The target is an ATP-binding cassette domain-containing protein from Flavobacterium.

Target sequence: MLSDVYLSCNTGDIVGLFGRNGSGKSTFLKIVFGSLSVDNKHITIDKKKLDKPFSSKNAIGFLPQNQFIPNYLKVKTSVNLFIENHQKINLFIDDIVINKIRGKKINELSFGELRYLEIKILLYSENKFILPEEPFQGLSPIYVEKIKDLILDSKRDKGIIITDHNYSQVLEIVNKLYMIKEGTLFF

Starting minibinder: SVLIEVKAMYDIMEPYLKSLGLDEELEEIKKKPFEEAVDLIQKYPIFFSKGRLERIKKEYKEEKKKQ

Backbone model:
């Protein structure tokens, strides 16, 4: 009954979700992706109510904060698991960061290279609406800028929802904000 | 080989489902034969290409027939 959840994301939006640790950010993710039920949920994607995040073309793609691509894979194999279209793959690899690593295994990448790869794979997914969790965490300033550029370039075709503690970097790119308050505000 | 791709799909899926509080669902998927698990995996916000999943499913069935 404190469980009103509201979020709106349109194509072209970069939406920031702000909150302190323990403010309910993980609970919000569970509500968005349907693992936790709430009585009053109103999530709209391009002005359509999202009842089930996995059941439509407008479902929100999620990228976890921690590494998700196993160390034993080659970069090429990893890309091929997520991207089917050959023209998209050619565009994907036409990138100075990706081209430099494309012959390597995942375990040979720096943290910045790995995170860049993982985020770019998400941005090239078929999901029109995506939620990278903590995309800037632990990155050098150079890689933070590169990832901001990826996100800004992709918003032409996508809606993007960011959860990150690096508020100054998020504020440079967002056009909408939502605040999560501990104990008094539910979505 | 296709077996490495199958292994990778499970290893990729695990952090997604755990991050979303879907640990019981993860364990249910892991108990199924891969052919059944593919359909369950597609329900979740793991952004695998559907065409890649179907190719891997087909190749996995062919690999098992060689044994």
């Amino acid at each position: 009954m404190l469980s009103d959840v509201y979020l709106s994301c349109n194509t072209g939006d970069i939406v920031g979700l702000f909150g302190r640790n323990g403010s309910g950010k993980s609970t919000f993710l569970k509500i968005v992706f349907g693992s936790l039920s709430v009585d009053n949920k109103h999530i709209t994607i391009d002005k359509k109510k999202l009842d089930k995040p996995f059941s439509s073309k407008n479902a929100i793609g999620f990228l976890p904060q921690n590494q998700f691509i196993p160390n034993y894979l080659k970069v090429k194999t990893s890309v091929n698991l997520f991207i089917e279209n050959h023209q998209k793959i050619n565009l994907f690899i036409d990138d100075i960061v990706i081209n430099k690593i494309r012959g390597k295994k995942i375990n040979e990448l720096s943290f910045g290279e790995l995170r860049y790869l993982e985020i770019k794979i998400l941005l090239y997914s078929e999901n029109k609406f995506i939620l990278p969790e903590e995309p800037f965490q632990g990155l050098s300033p150079i890689y933070v800028e590169k990832i901001k550029d990826l996100i800004l370039d992709s918003k032409r075709d996508k809606g993007i929802i960011i959860t990150d503690h690096n508020y100054s970097q998020v504020l440079e790119i967002v056009n909408k904000l939502y605040m999560i308050k501990e104990g008094t505000l539910f979505f | 080989s296709v077996l490495i791709e199958v292994k990778a799909m499970y290893d990729i899926m695990e952090p997604y489902l755990k991050s979303l509080g879907l640990d019981e669902e993860l364990e249910e998927i892991k108990k199924k034969p891969f052919e059944e698990a593919v359909d369950l995996i597609q329900k979740y916000p793991i952004f695998f290409s559907k065409g890649r999943l179907e190719r891997i499913k087909k190749e996995y069935k062919e690999e098992k027939k060689k044994q």

All structures and changes in binding described here are computed predictions, not laboratory measurements.

## Mutant 1: F47Y

Problem: The starting binder is the first baseline. What does the loop swap F47Y do to it?

Solution: It ranks about the same, so the baseline stays. Binder Phe47 nestles among target Phe62, Phe68, Phe82, Leu122 and Ser125. Tyrosine hydrogen-bonds to the backbone of target Phe62 and Leu63 but leaves Phe68 and Ser125, so gains and losses may cancel.

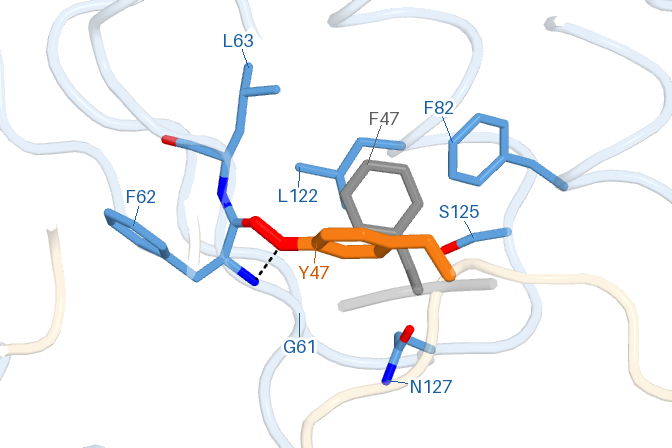
F47Y near target Phe62, Leu63 and Phe82, with the old side chain gray, the new one orange and target residues blue. Dashes in these pictures mark polar contacts in a single prediction; the discussion ignores those that don't recur across predictions.

## Mutant 2: F47L

Problem: What if F47L puts a smaller, nonaromatic side chain there?

Solution: Predicted affinity is essentially unchanged, and Phe47 stays. Leucine gives up target Phe62, Phe68 and Ser125 but touches Gly61 and keeps Phe82 and Leu122, which may be enough hydrophobic contact.

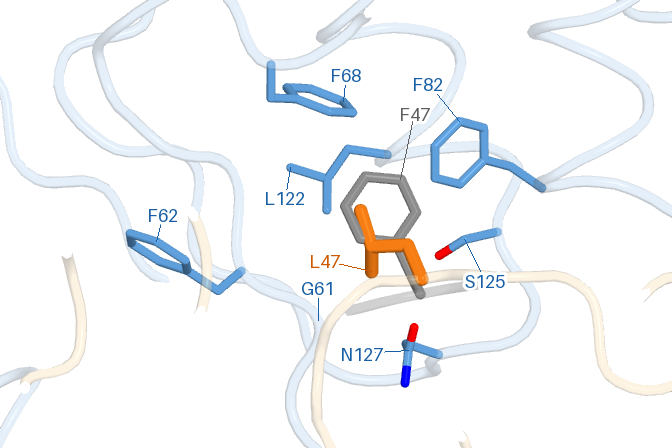
F47L among target Gly61, Phe68, Phe82 and Leu122.

## Mutant 3: P45I

Problem: How does P45I, in the same binder loop, compare with the baseline?

Solution: The two rank about level, so the swap is dropped. Binder Pro45 rests against target Phe33 and Phe54, whereas isoleucine finds no lasting partner. Binder Lys43 now meets Phe54, perhaps compensating, although binder Ile12 and Ser19 also lose contacts.

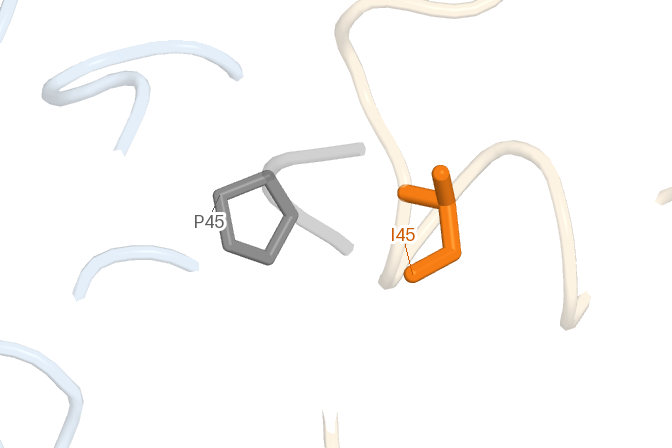
P45I, with the old binder laid onto the new pose.

## Mutant 4: K43E

Problem: K43E reverses a charge in the binder's third helix. What follows?

Solution: The ranking hardly moves, and Lys43 remains. Lysine only grazes target Phe54, and glutamate only grazes Phe54 and Ser55, so neither charge appears to have a partner.

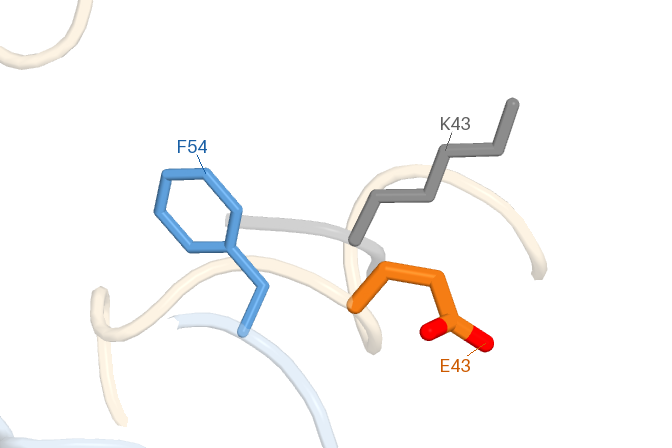
K43E beside target Phe54.

## Mutant 5: P15V

Problem: What is the effect of P15V in the binder's first helix?

Solution: Predicted affinity is higher, and this mutant becomes the baseline. Proline makes no consistent target contact, while valine lies against Pro64 and Phe68. Covering that hydrophobic patch probably helps, and restoring a backbone NH may also steady the helix.

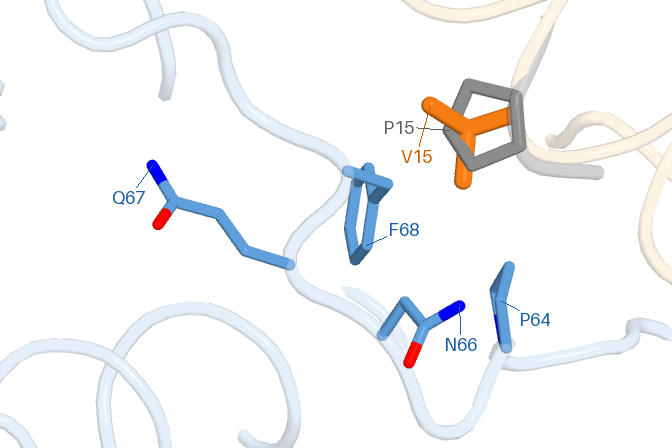
P15V facing target Pro64 and Phe68.

## Mutant 6: Y16F

Problem: Next door, Y16F removes a hydroxyl. How does it fare?

Solution: It is superior by the score and joins the baseline. Binder Tyr16 hydrogen-bonds to the backbone of target Phe62 and contacts Phe62, Pro64 and Phe68. Phenylalanine keeps the packing without the bond, suggesting that burying the hydroxyl costs more than the bond repays.

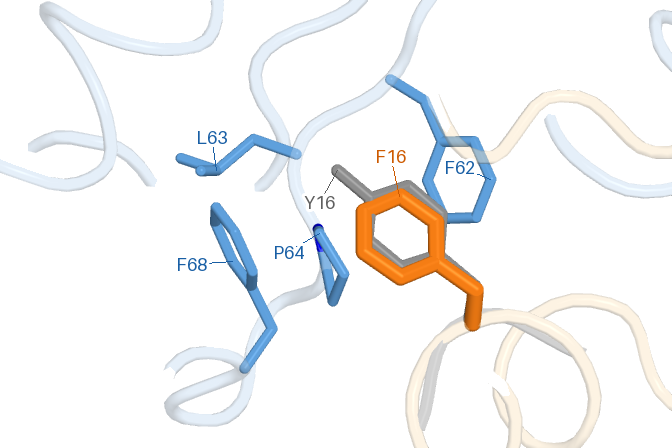
Y16F against target Phe62, Pro64 and Phe68.

## Mutant 7: R52W

Problem: In the binder's fourth helix, R52W trades a charge for an aromatic group. Where does it rank?

Solution: It ranks better and is carried forward with P15V and Y16F. Both side chains lean on target Leu81, so the contacts alone do not explain the gain. The broad indole may simply suit leucine better.

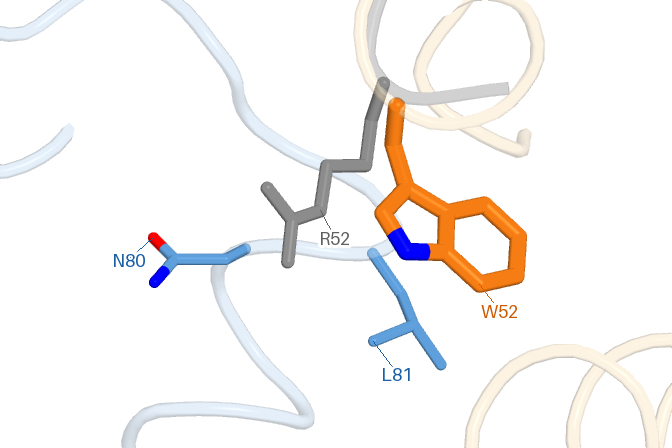
R52W beside target Asn80 and Leu81.

## Mutant 8: I4L

Problem: Does moving a side-chain branch with I4L, early in the binder's first helix, matter?

Solution: By the score it makes little difference, so Ile4 stays. Either isomer offers a similar hydrophobic surface to target Tyr72.

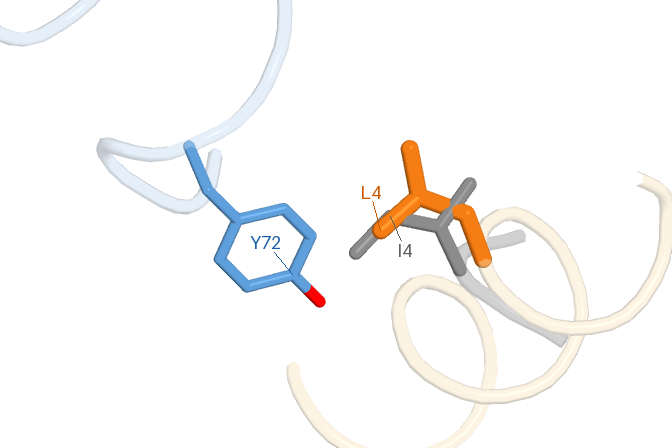
I4L next to target Tyr72.

## Mutant 9: F47H

Problem: What happens when F47H brings a polar ring to the binder's loop?

Solution: The mutant roughly ties with the baseline and is set aside. Binder Phe47 now contacts target Phe68, Phe82, Ile121, Leu122 and Ser125. Histidine instead touches Gly61 and hydrogen-bonds to Asn127. That bond may compensate, but the contacts do not readily explain why so much packing is dispensable.

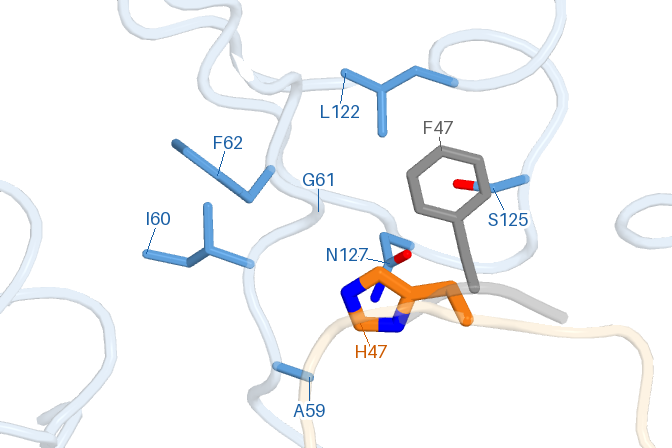
F47H near target Gly61, Leu122 and Asn127.

## Mutant 10: F47Y

Problem: How does F47Y behave on the present baseline?

Solution: Again predicted affinity is similar, and Phe47 is retained. Tyrosine keeps target Phe82, Ile121, Leu122 and Ser125, exchanging Phe68 for a hydrogen bond to the Phe62 backbone, apparently an even trade.

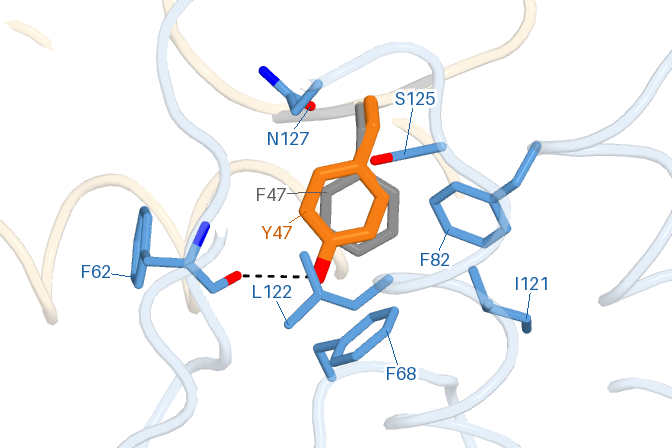
F47Y among target Phe62, Phe82, Ile121 and Leu122.

## Mutant 11: G51N

Problem: G51N adds a side chain in the binder's fourth helix. What results?

Solution: The rank holds steady, and glycine stays. Asparagine preserves the backbone hydrogen bond to target Glu84 and adds a side-chain bond to it. Competition from water may leave little net benefit.

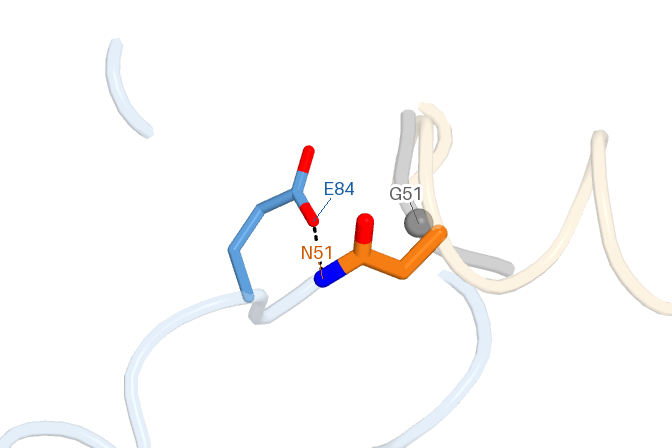
G51N beside target Glu84.

## Mutant 12: P45V

Problem: What does P45V do in the binder's loop?

Solution: It is inferior by the score and is discarded. Proline contacts target Phe33, Phe54 and Phe62, while valine merely brushes Phe54. Binder Phe47 also shifts from target Phe68 and Ile121 toward Gly61, Phe62 and Asn127, and binder Leu20 loses target Leu29. Since P45I shed contacts without penalty on the earlier baseline, these wider shifts may be responsible.

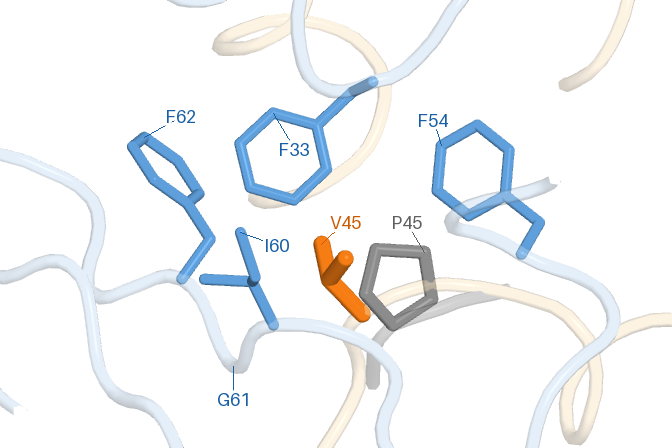
P45V near target Phe33, Phe54 and Phe62.

## Mutant 13: S49N

Problem: How does S49N, a larger polar residue in that loop, compare?

Solution: It is on a par with the baseline, which stands. The backbone hydrogen bond with target Leu81 persists. Asparagine bonds to the target Asn80 backbone and packs along Leu81 to Glu84, but loses serine's hydrogen bond to Glu84, plausibly offsetting the gain.

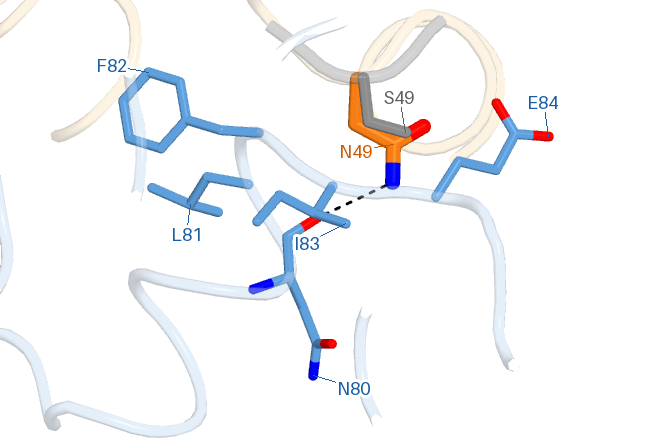
S49N along target Asn80, Leu81 and Glu84.

## Mutant 14: F47W

Problem: What comes of enlarging the binder's loop aromatic with F47W?

Solution: Predicted affinity scarcely changes, so Phe47 remains. Tryptophan keeps all of phenylalanine's partners, adding target Gly61 and a hydrogen bond to the Phe62 backbone. The site seems to accept extra bulk without rewarding it.

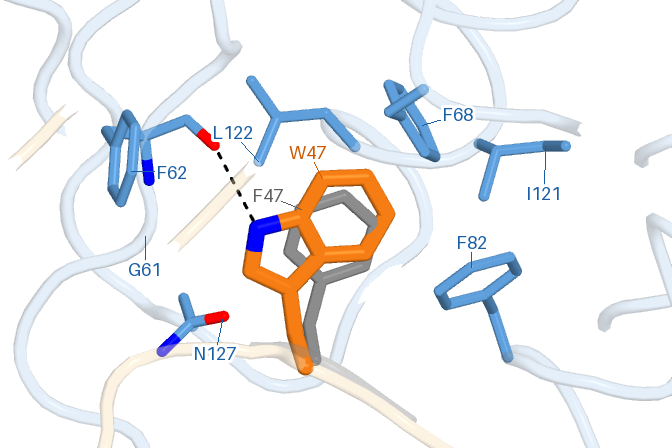
F47W among target Gly61, Phe62, Phe68 and Phe82.

## Mutant 15: K7L

Problem: K7L removes a charge from the binder's first helix. Where does that leave it?

Solution: It ranks alongside the baseline and is not kept. Both residues lie against target Tyr72, where lysine's hydrocarbon stem probably already does what leucine can.

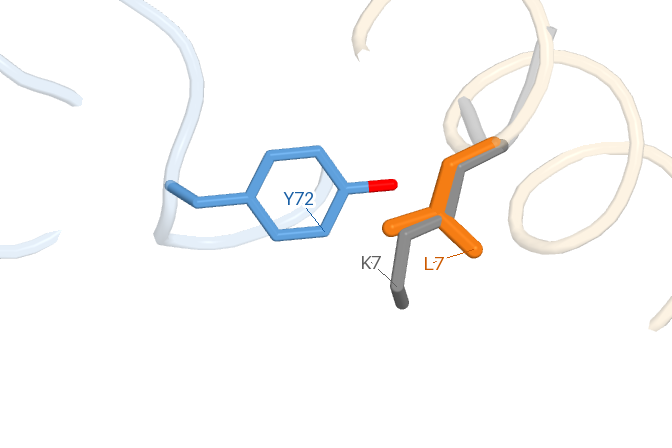
K7L next to target Tyr72.

## Mutant 16: V15W

Problem: What if V15W places a large ring in the binder's first helix?

Solution: Predicted affinity is lower, so Val15 stays. Tryptophan keeps target Phe68 but loses Pro64, and binder Pro45 parts from target Phe62. Compact valine seems to fit this patch better.

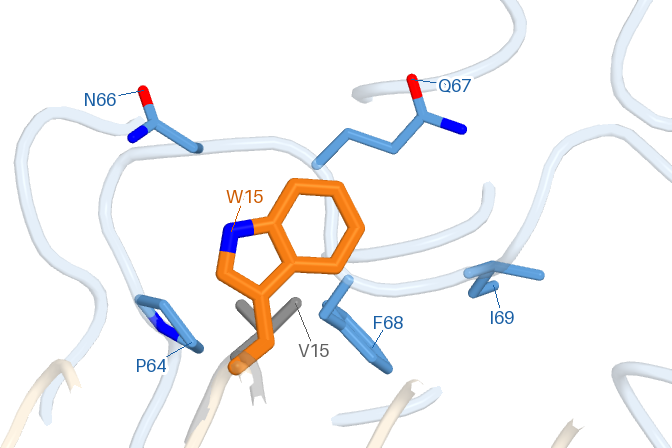
V15W facing target Pro64, Gln67 and Phe68.

## What the predictions favor

The best design carries P15V, Y16F and R52W. It ranks far better than the start, and its interface is confidently predicted.

Final sequence: SVLIEVKAMYDIMEVFLKSLGLDEELEEIKKKPFEEAVDLIQKYPIFFSKGWLERIKKEYKEEKKKQ

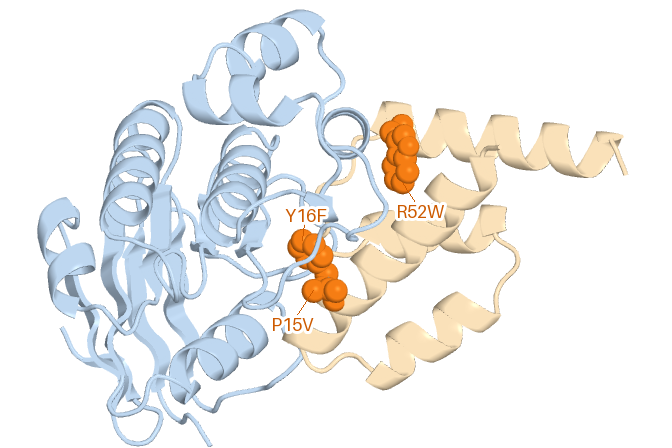
The final complex, with the target pale blue, the binder pale orange and the side chains from P15V, Y16F and R52W as orange spheres.

The predictions favor well-fitted nonpolar side chains on this largely hydrophobic site. Binder position 15 does best with compact valine over target Pro64 and Phe68, position 16 with a hydroxyl-free ring beside target Phe62, and position 52 with tryptophan on target Leu81.

Around these, binder Ile4, Lys7, Ala8 and Asp11 engage target Tyr72, while binder Ile12, Leu20, Pro45 and Phe47 cover the target's phenylalanines. Binder Ser49 and Gly51 supply hydrogen bonds along target Leu81 and Glu84. Position 47 is tolerant despite its extensive packing, accepting leucine, histidine, tyrosine and tryptophan.

The predictions argue against proline or tryptophan at binder position 15 and valine at 45, and they show no clear reward for new hydrogen bonds at 47, 49 or 51.